# Side-chain replacements in a minibinder against a Theileria protein

The target is a SfiI-subtelomeric related protein family member from Theileria, possibly a single domain of it.

Target sequence: MVVIGLFVKAELENASEVKVGPDHVWSLNLKESDGFEKRDNVTLSATELADTGNSRNSVNLCVNFKESRRKATITLRNVKDVTRDFFPYNNDYSCLVAFDCRGVDIMSWNPNGGYSVVCDSGNVIDDVTFEDGSWVGYDEKSGNCVSVLNLEYELKVIP

Starting binder: NNFDLDDYPFPPNSPAARRFRRLMRSFMRQYSEEELEEMERNGILERVMDSLKEALERSEEAAKAAQQ

Structure prediction before any mutation:
Amino acid sequence: MVVIGLFVKAELENASEVKVGPDHVWSLNLKESDGFEKRDNVTLSATELADTGNSRNSVNLCVNFKESRRKATITLRNVKDVTRDFFPYNNDYSCLVAFDCRGVDIMSWNPNGGYSVVCDSGNVIDDVTFEDGSWVGYDEKSGNCVSVLNLEYELKVIP
Amino acid sequence: NNFDLDDYPFPPNSPAARRFRRLMRSFMRQYSEEELEEMERNGILERVMDSLKEALERSEEAAKAAQQ
Repeated sequence: MVVIGLFVKAELENASEVKVGPDHVWSLNLKESDGFEKRDNVTLSATELADTGNSRNSVNLCVNFKESRRKATITLRNVKDVTRDFFPYNNDYSCLVAFDCRGVDIMSWNPNGGYSVVCDSGNVIDDVTFEDGSWVGYDEKSGNCVSVLNLEYELKVIP
Repeated sequence: NNFDLDDYPFPPNSPAARRFRRLMRSFMRQYSEEELEEMERNGILERVMDSLKEALERSEEAAKAAQQ
């Protein structure tokens, strides 16, 4: 059992934060922990449960690898004082979500879309999608261009 | 609704110009043709292009400074 935090930062212009909602769909590229099988663009969300055949355990993703006798799983976690559902403008990483992984390694994250940008005016732009780690919008309230540039992330074990 | 981004005053074929065009096309896909025509007429599109150019320049300067 390993808990992996997704730490994210970016350069924000005329915006205070980027947010995810409780039903955000995370897209991950996965590898079997003790094997060779890979799965790309695997999606999960905190509001979707996967059936493991064990009614006492709720997980968000369950994967069967061909050479494995046990199902691999990922469960989304909020870790007190570590995870938050936004990253502010700053030069430091913020942990957006944690993944409780069993039998699977997260190789990389696909940011995709489904984000909200909170503009400095207080206006919120929804359905934001990153392309090559960046996004540009227009805030009608302030009359300013709004941007998120150079999205960077790290996948780190949370103690 | 095909605004000619090649006429914007960036050095042609530079990495910055390519990134600028890619991001502006992505921005423009968020709007209908009618909306983009209005944004052009009222000066919003030019303001977005100018602001993005400045943001990309600041980003490149910061990246160069961090490499020092």

All structures and binding outcomes here are computed predictions, and none has been measured.

## Variant 1

With R19N, R29E and Q30E, predicted affinity stays about level, and the parent sequence is kept. Binder R19 hydrogen-bonds to target S134 and N150, whereas the shorter asparagine only grazes target D132. The new glutamates give up R29's salt bridge to target E131 and Q30's hydrogen bond to the target V136 backbone. These helix 1 contacts seem dispensable here.

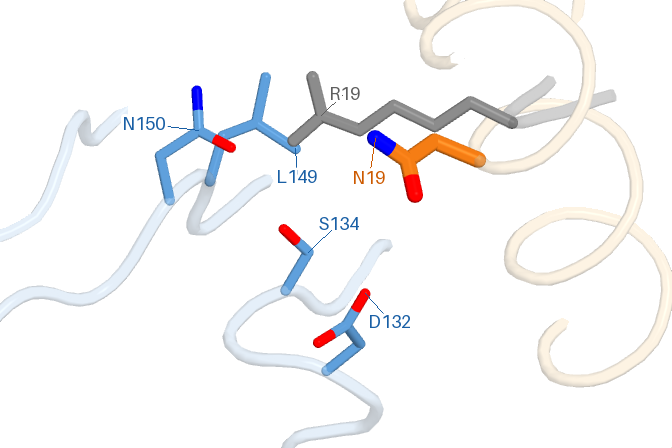
R19N, old side chain gray and new orange, with target D132, S134, L149 and N150 in blue. Only one of the repeated predictions is pictured each time, with dashes for its possible hydrogen bonds; the text goes by what most predictions agree on, which may be fewer bonds.

## Variant 2

For the binder carrying L23K, I44V, V48I and R58F, predicted association is strongly disfavored. Binder L23 packs against target S134 and V136; lysine hydrogen-bonds to S134 but puts a charge where a hydrophobic contact was. In helix 3, V44 keeps its contact with target Y138, I48 moves from that ring to target C145, and F58 forfeits the salt bridge to target E13.

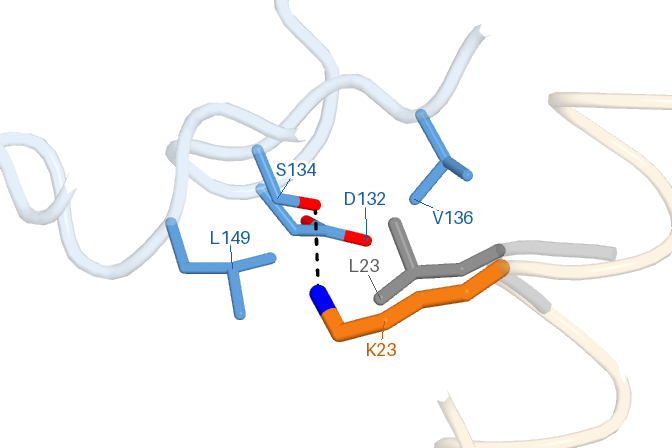
L23K with target D132, S134, V136 and L149.

## Variant 3

Together, R29K, I44Y, R47K and R58N greatly decrease predicted affinity. Binder Y44 still rests against target Y138, and K47, like the arginine before it, makes only a glancing contact. The salt bridges to target E131 and E13 both disappear. Since variant 1 tolerates losing the former, I suspect the latter matters more.

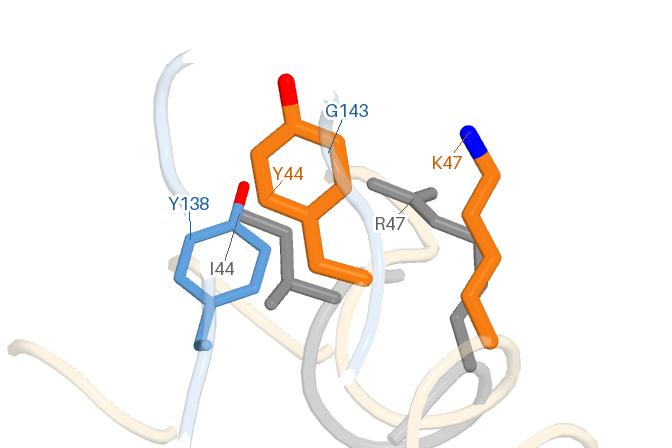
I44Y and R47K with target Y138 and G143.

## Variant 4

With S26H, F27Y, Q30I and S51I, predicted affinity falls steeply. No reliable complex emerges, so the new contacts are unknown. In the parent sequence, F27 lies across target V136, G137 and Y138, S26 and Q30 supply hydrogen bonds, and S51 meets target C145. The added bulk may crowd this strand surface.

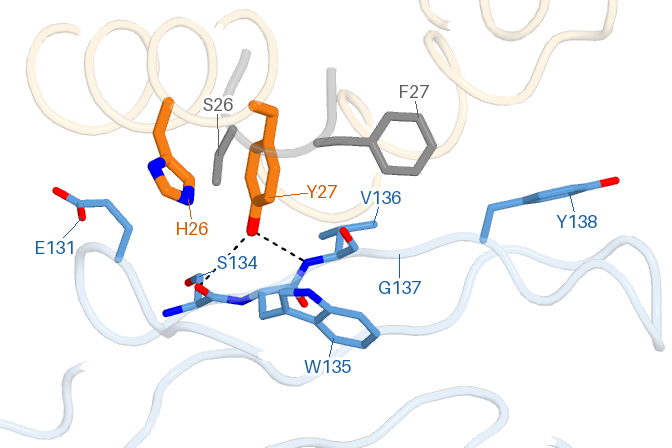
F27Y and S26H with target E131 and S134 through Y138.

## Variant 5

For the binder carrying L23K, I44V and V48F, modelled association is far less favorable than for the parent sequence. Again the pose is uncertain. The replacements alter hydrophobic side chains covering target V136 and Y138. Both variants containing K23 fare badly, but both also contain V44 and a larger residue 48, so lysine cannot be singled out.

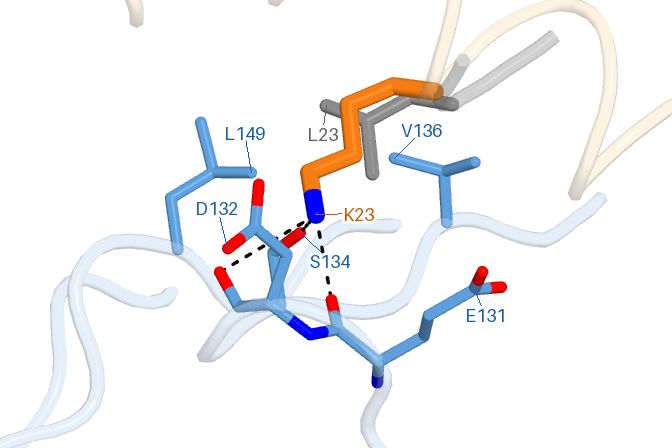
L23K with target E131, D132, S134, V136 and L149.

## Variant 6

The combination F27L, R58E and S59V sharply reduces expected affinity. Binder L27 keeps target V136 and G137 but no longer reaches Y138. E58 places a negative charge beside target E13, likely turning attraction into repulsion. V59 packs against target E11 and L149 but cannot make serine's hydrogen bonds to target E11 and N150.

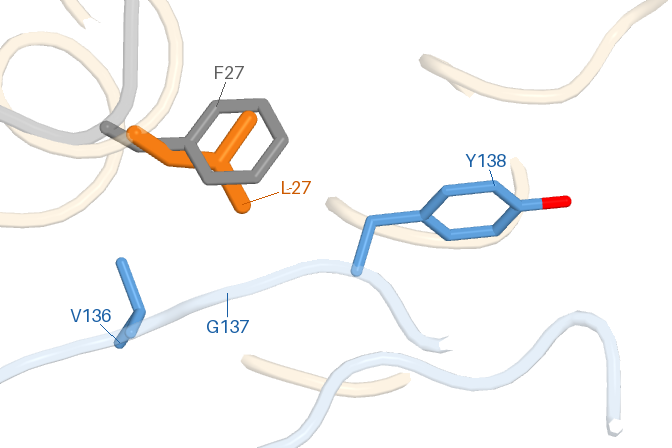
F27L with target V136, G137 and Y138.

## Variant 7

With F27E, A55M, L56M and R58Y, predicted affinity drops a long way. The complex cannot be modelled with confidence. Chemically, E27 puts a carboxylate in place of the ring covering target V136 through Y138, and Y58 lacks the charge that pairs with target E13. The methionines alter the binder surface facing target L149.

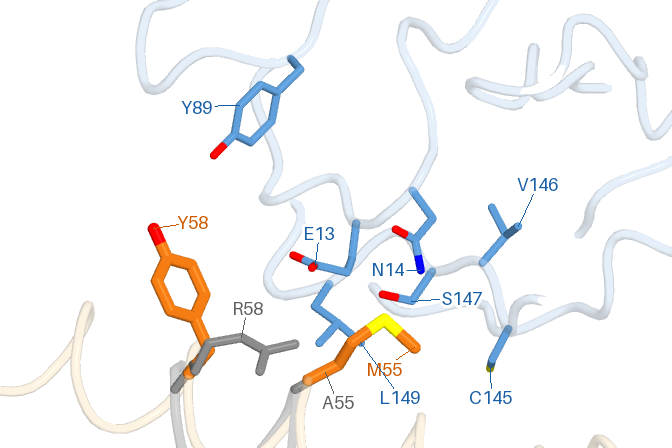
A55M and R58Y with target E13, Y89, C145, S147 and L149.

## Variant 8

For the binder carrying F27H, S51E and R58L, computed association is heavily disfavored. Binder H27 and E51 gain hydrogen bonds to the backbones of target V136 and C145, respectively. However, histidine loses phenylalanine's contact with target Y138, and L58 leaves target E13. The new bonds apparently do not compensate.

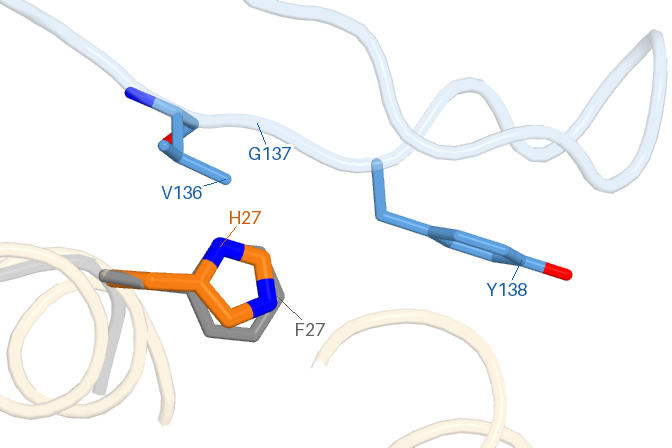
F27H with target V136, G137 and Y138.

## Variant 9

Together, R19K, R22M and A62R increase predicted affinity, and this becomes the parent sequence. Binder K19 preserves the hydrogen bonds to target S134 and N150. M22 trades a salt bridge with target D132 for packing against target E131 and D132. Where A62 made no lasting contact, arginine reaches target E11 and E13 and forms salt bridges with both. That is a plausible source of the gain, although it is not tested alone.

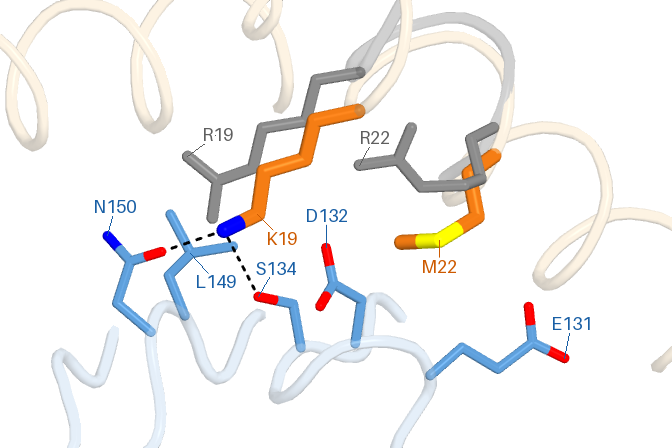
R19K and R22M with target E131, D132, S134, L149 and N150.

## Variant 10

With I44V, S51I and R58T, predicted affinity is much lower. Binder V44 and I51 retain their partners, target Y138 and C145, but T58 loses the salt bridge to target E13. Binder V48 and A55 also lose their packing on target Y138 and E13, perhaps because the branched I51 shifts helix 3.

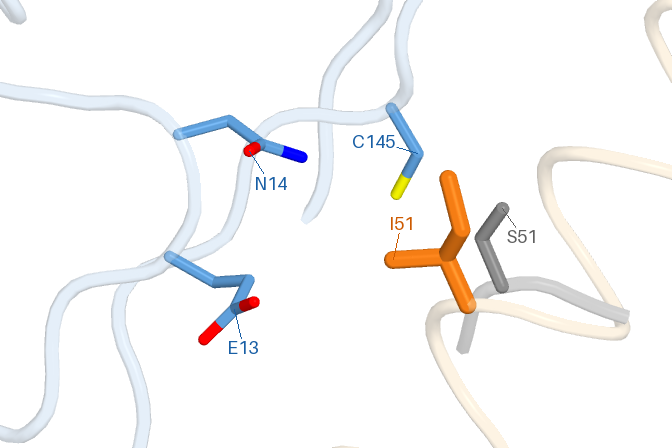
S51I with target E13, N14 and C145.

## Variant 11

For the binder carrying F3Y, N13G and A16L, predicted association is on par with the parent sequence, which is kept. Binder positions 3 and 13 lie in loop segments and 16 in helix 1. None engages the target steadily before or after, which fits the outcome.

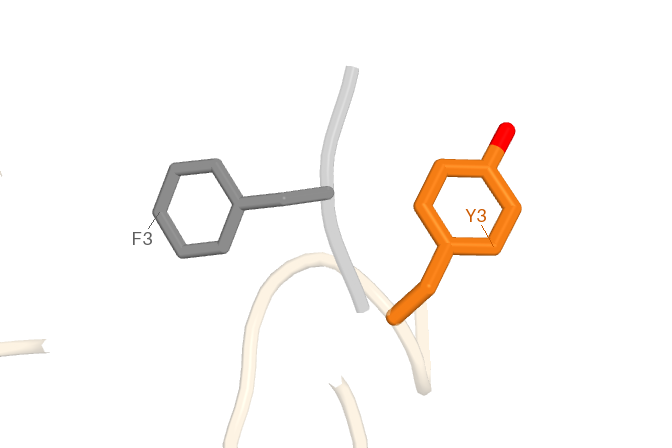
F3Y, with the old binder overlaid on the new pose and no target residue close enough to draw.

## Variant 12

The combination S26R, F27H, V48L and A55F decreases predicted affinity. Several contacts grow: binder R26 forms a salt bridge with target E131, L48 adds target C145, and F55 spreads from target E13 onto C145 and S147. Yet H27 again misses target Y138, while binder R29 and Q30 lose their polar contacts. Extra contact elsewhere seems a poor exchange.

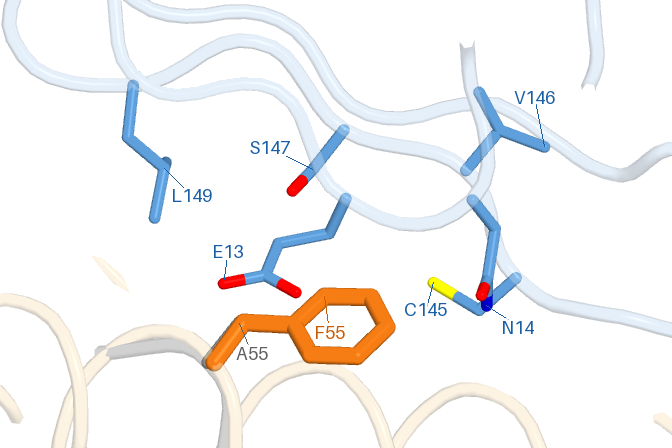
A55F with target E13, C145, S147 and L149.

## Variant 13

With M22R, R29Y and L52W, expected affinity falls sharply. Binder R22 recovers its salt bridge to target D132, Y29 loses the one to target E131, and W52 packs on target V136, which leucine only brushes. Tryptophan may be too bulky here, but the contacts do not explain so large a drop.

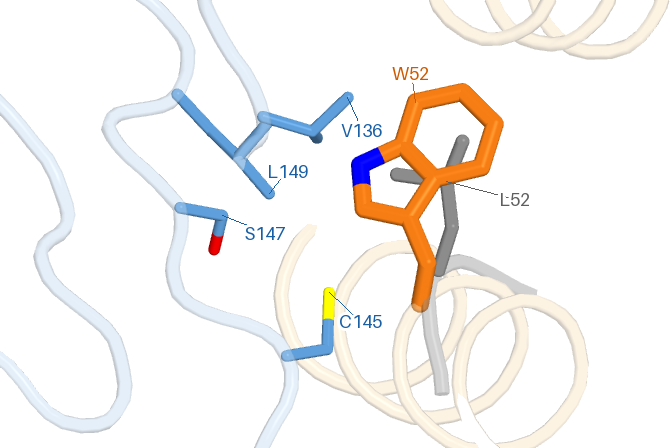
L52W with target V136, C145, S147 and L149.

## Variant 14

For the binder carrying S26K, I44L and A55Y, predicted association is strongly disfavored. No dependable pose is obtained. In the parent sequence, S26 skims target E131, I44 meets target Y138, and A55 sits against target E13. As with methionine and phenylalanine, a large residue 55 accompanies a loss, hinting at limited room.

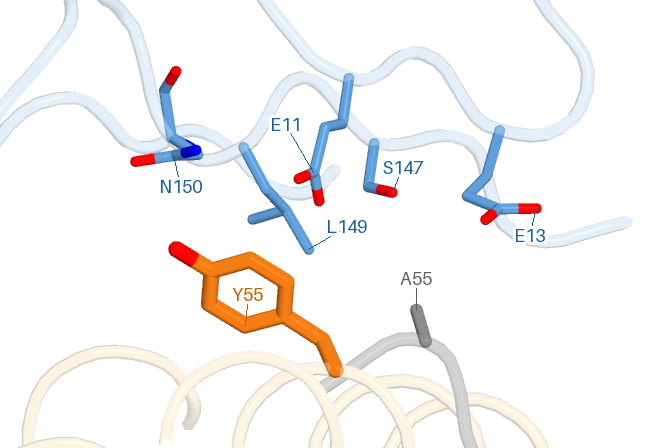
A55Y with target E11, E13, S147, L149 and N150.

## Variant 15

Together, Y8S, N13G, S51G and A63R raise predicted affinity, giving a new parent sequence. Binder positions 8, 13 and 63 have no stable target contact either way, and G51 touches target C145 less than serine does. Removing that side chain might let helix 3 settle closer, but the contacts alone do not account for the gain.

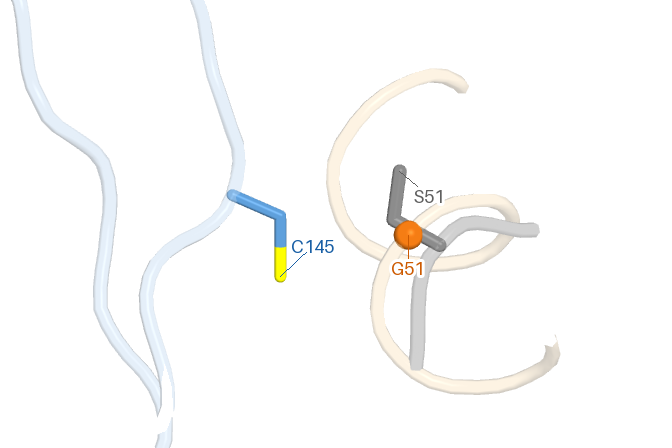
S51G with target C145.

## Variant 16

With K19R, F27R and R62Q, predicted affinity is far lower. The binder adopts a different pose. Its R27 leaves target V136 and G137, retaining Y138 and pairing with target E140. R19 packs on target V136 and L149 in place of lysine's hydrogen bonds, and Q62 loses the salt bridges to target E11 and E13. The starting binder accommodates R19, so I suspect the other replacements more.

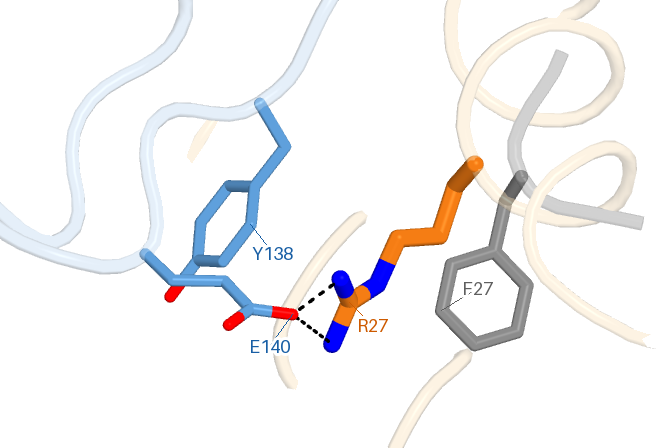
F27R with target Y138 and E140, the old binder overlaid on the new pose.

## Variant 17

For the binder carrying K19G, R47Q, L56F and S59N, modelled association is much less favorable. Binder G19 abandons target S134 and N150, and N59 keeps a hydrogen bond to target E11 but also loses N150. Q47 holds the target G143 backbone but drops the bond to Y138 that R47 makes in this parent sequence. F56 still meets target L149. The polar losses may add up.

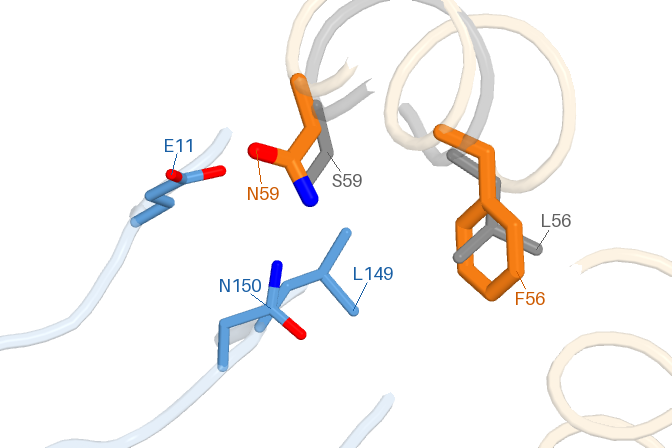
S59N and L56F with target E11, L149 and N150.

## What the predictions favor

The best design overall is variant 15, which carries Y8S, N13G, R19K, R22M, S51G, A62R and A63R. It is predicted to bind better than the starting binder, through a confidently modelled interface.

Final binder: NNFDLDDSPFPPGSPAARKFRMLMRSFMRQYSEEELEEMERNGILERVMDGLKEALERSEERRKAAQQ

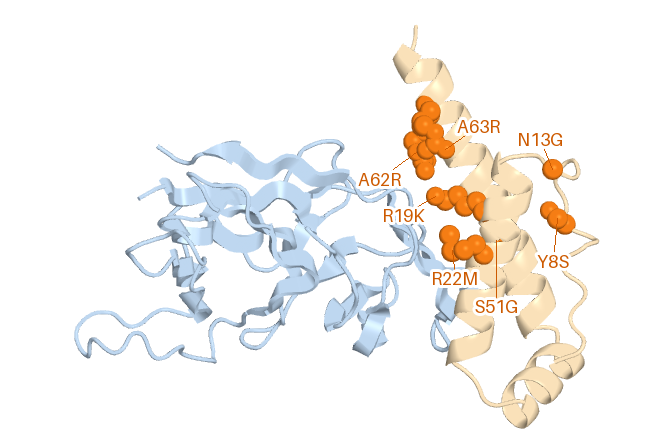
The final complex, with the target pale blue, the binder pale orange and the replaced side chains as orange spheres.

The predictions favor a hydrophobic cover over the target's strands. Binder F27 spans target V136 through Y138, supported by L23 on target S134 and W135, I44 and V48 on target Y138, L52 on target V136, and L56 on target L149. Every variant replacing F27 or I44 does worse.

They also favor positive charge facing target E11 and E13, supplied by binder R58 and R62; every variant lacking R58 does far worse. Hydrogen bonds from binder K19 to target S134 and N150, S59 to target E11 and N150, and R47 to target Y138 and G143 border the hydrophobic patch. Binder R29 and Q30 look more negotiable, and methionine serves at position 22.

Because replacements always come in groups, these preferences are inferences. On that basis, the predictions favor keeping binder positions 51 and 55 small, and avoiding charge at 23 and 27, bulky rings at 48 and 52, and an acidic side chain opposite target E13.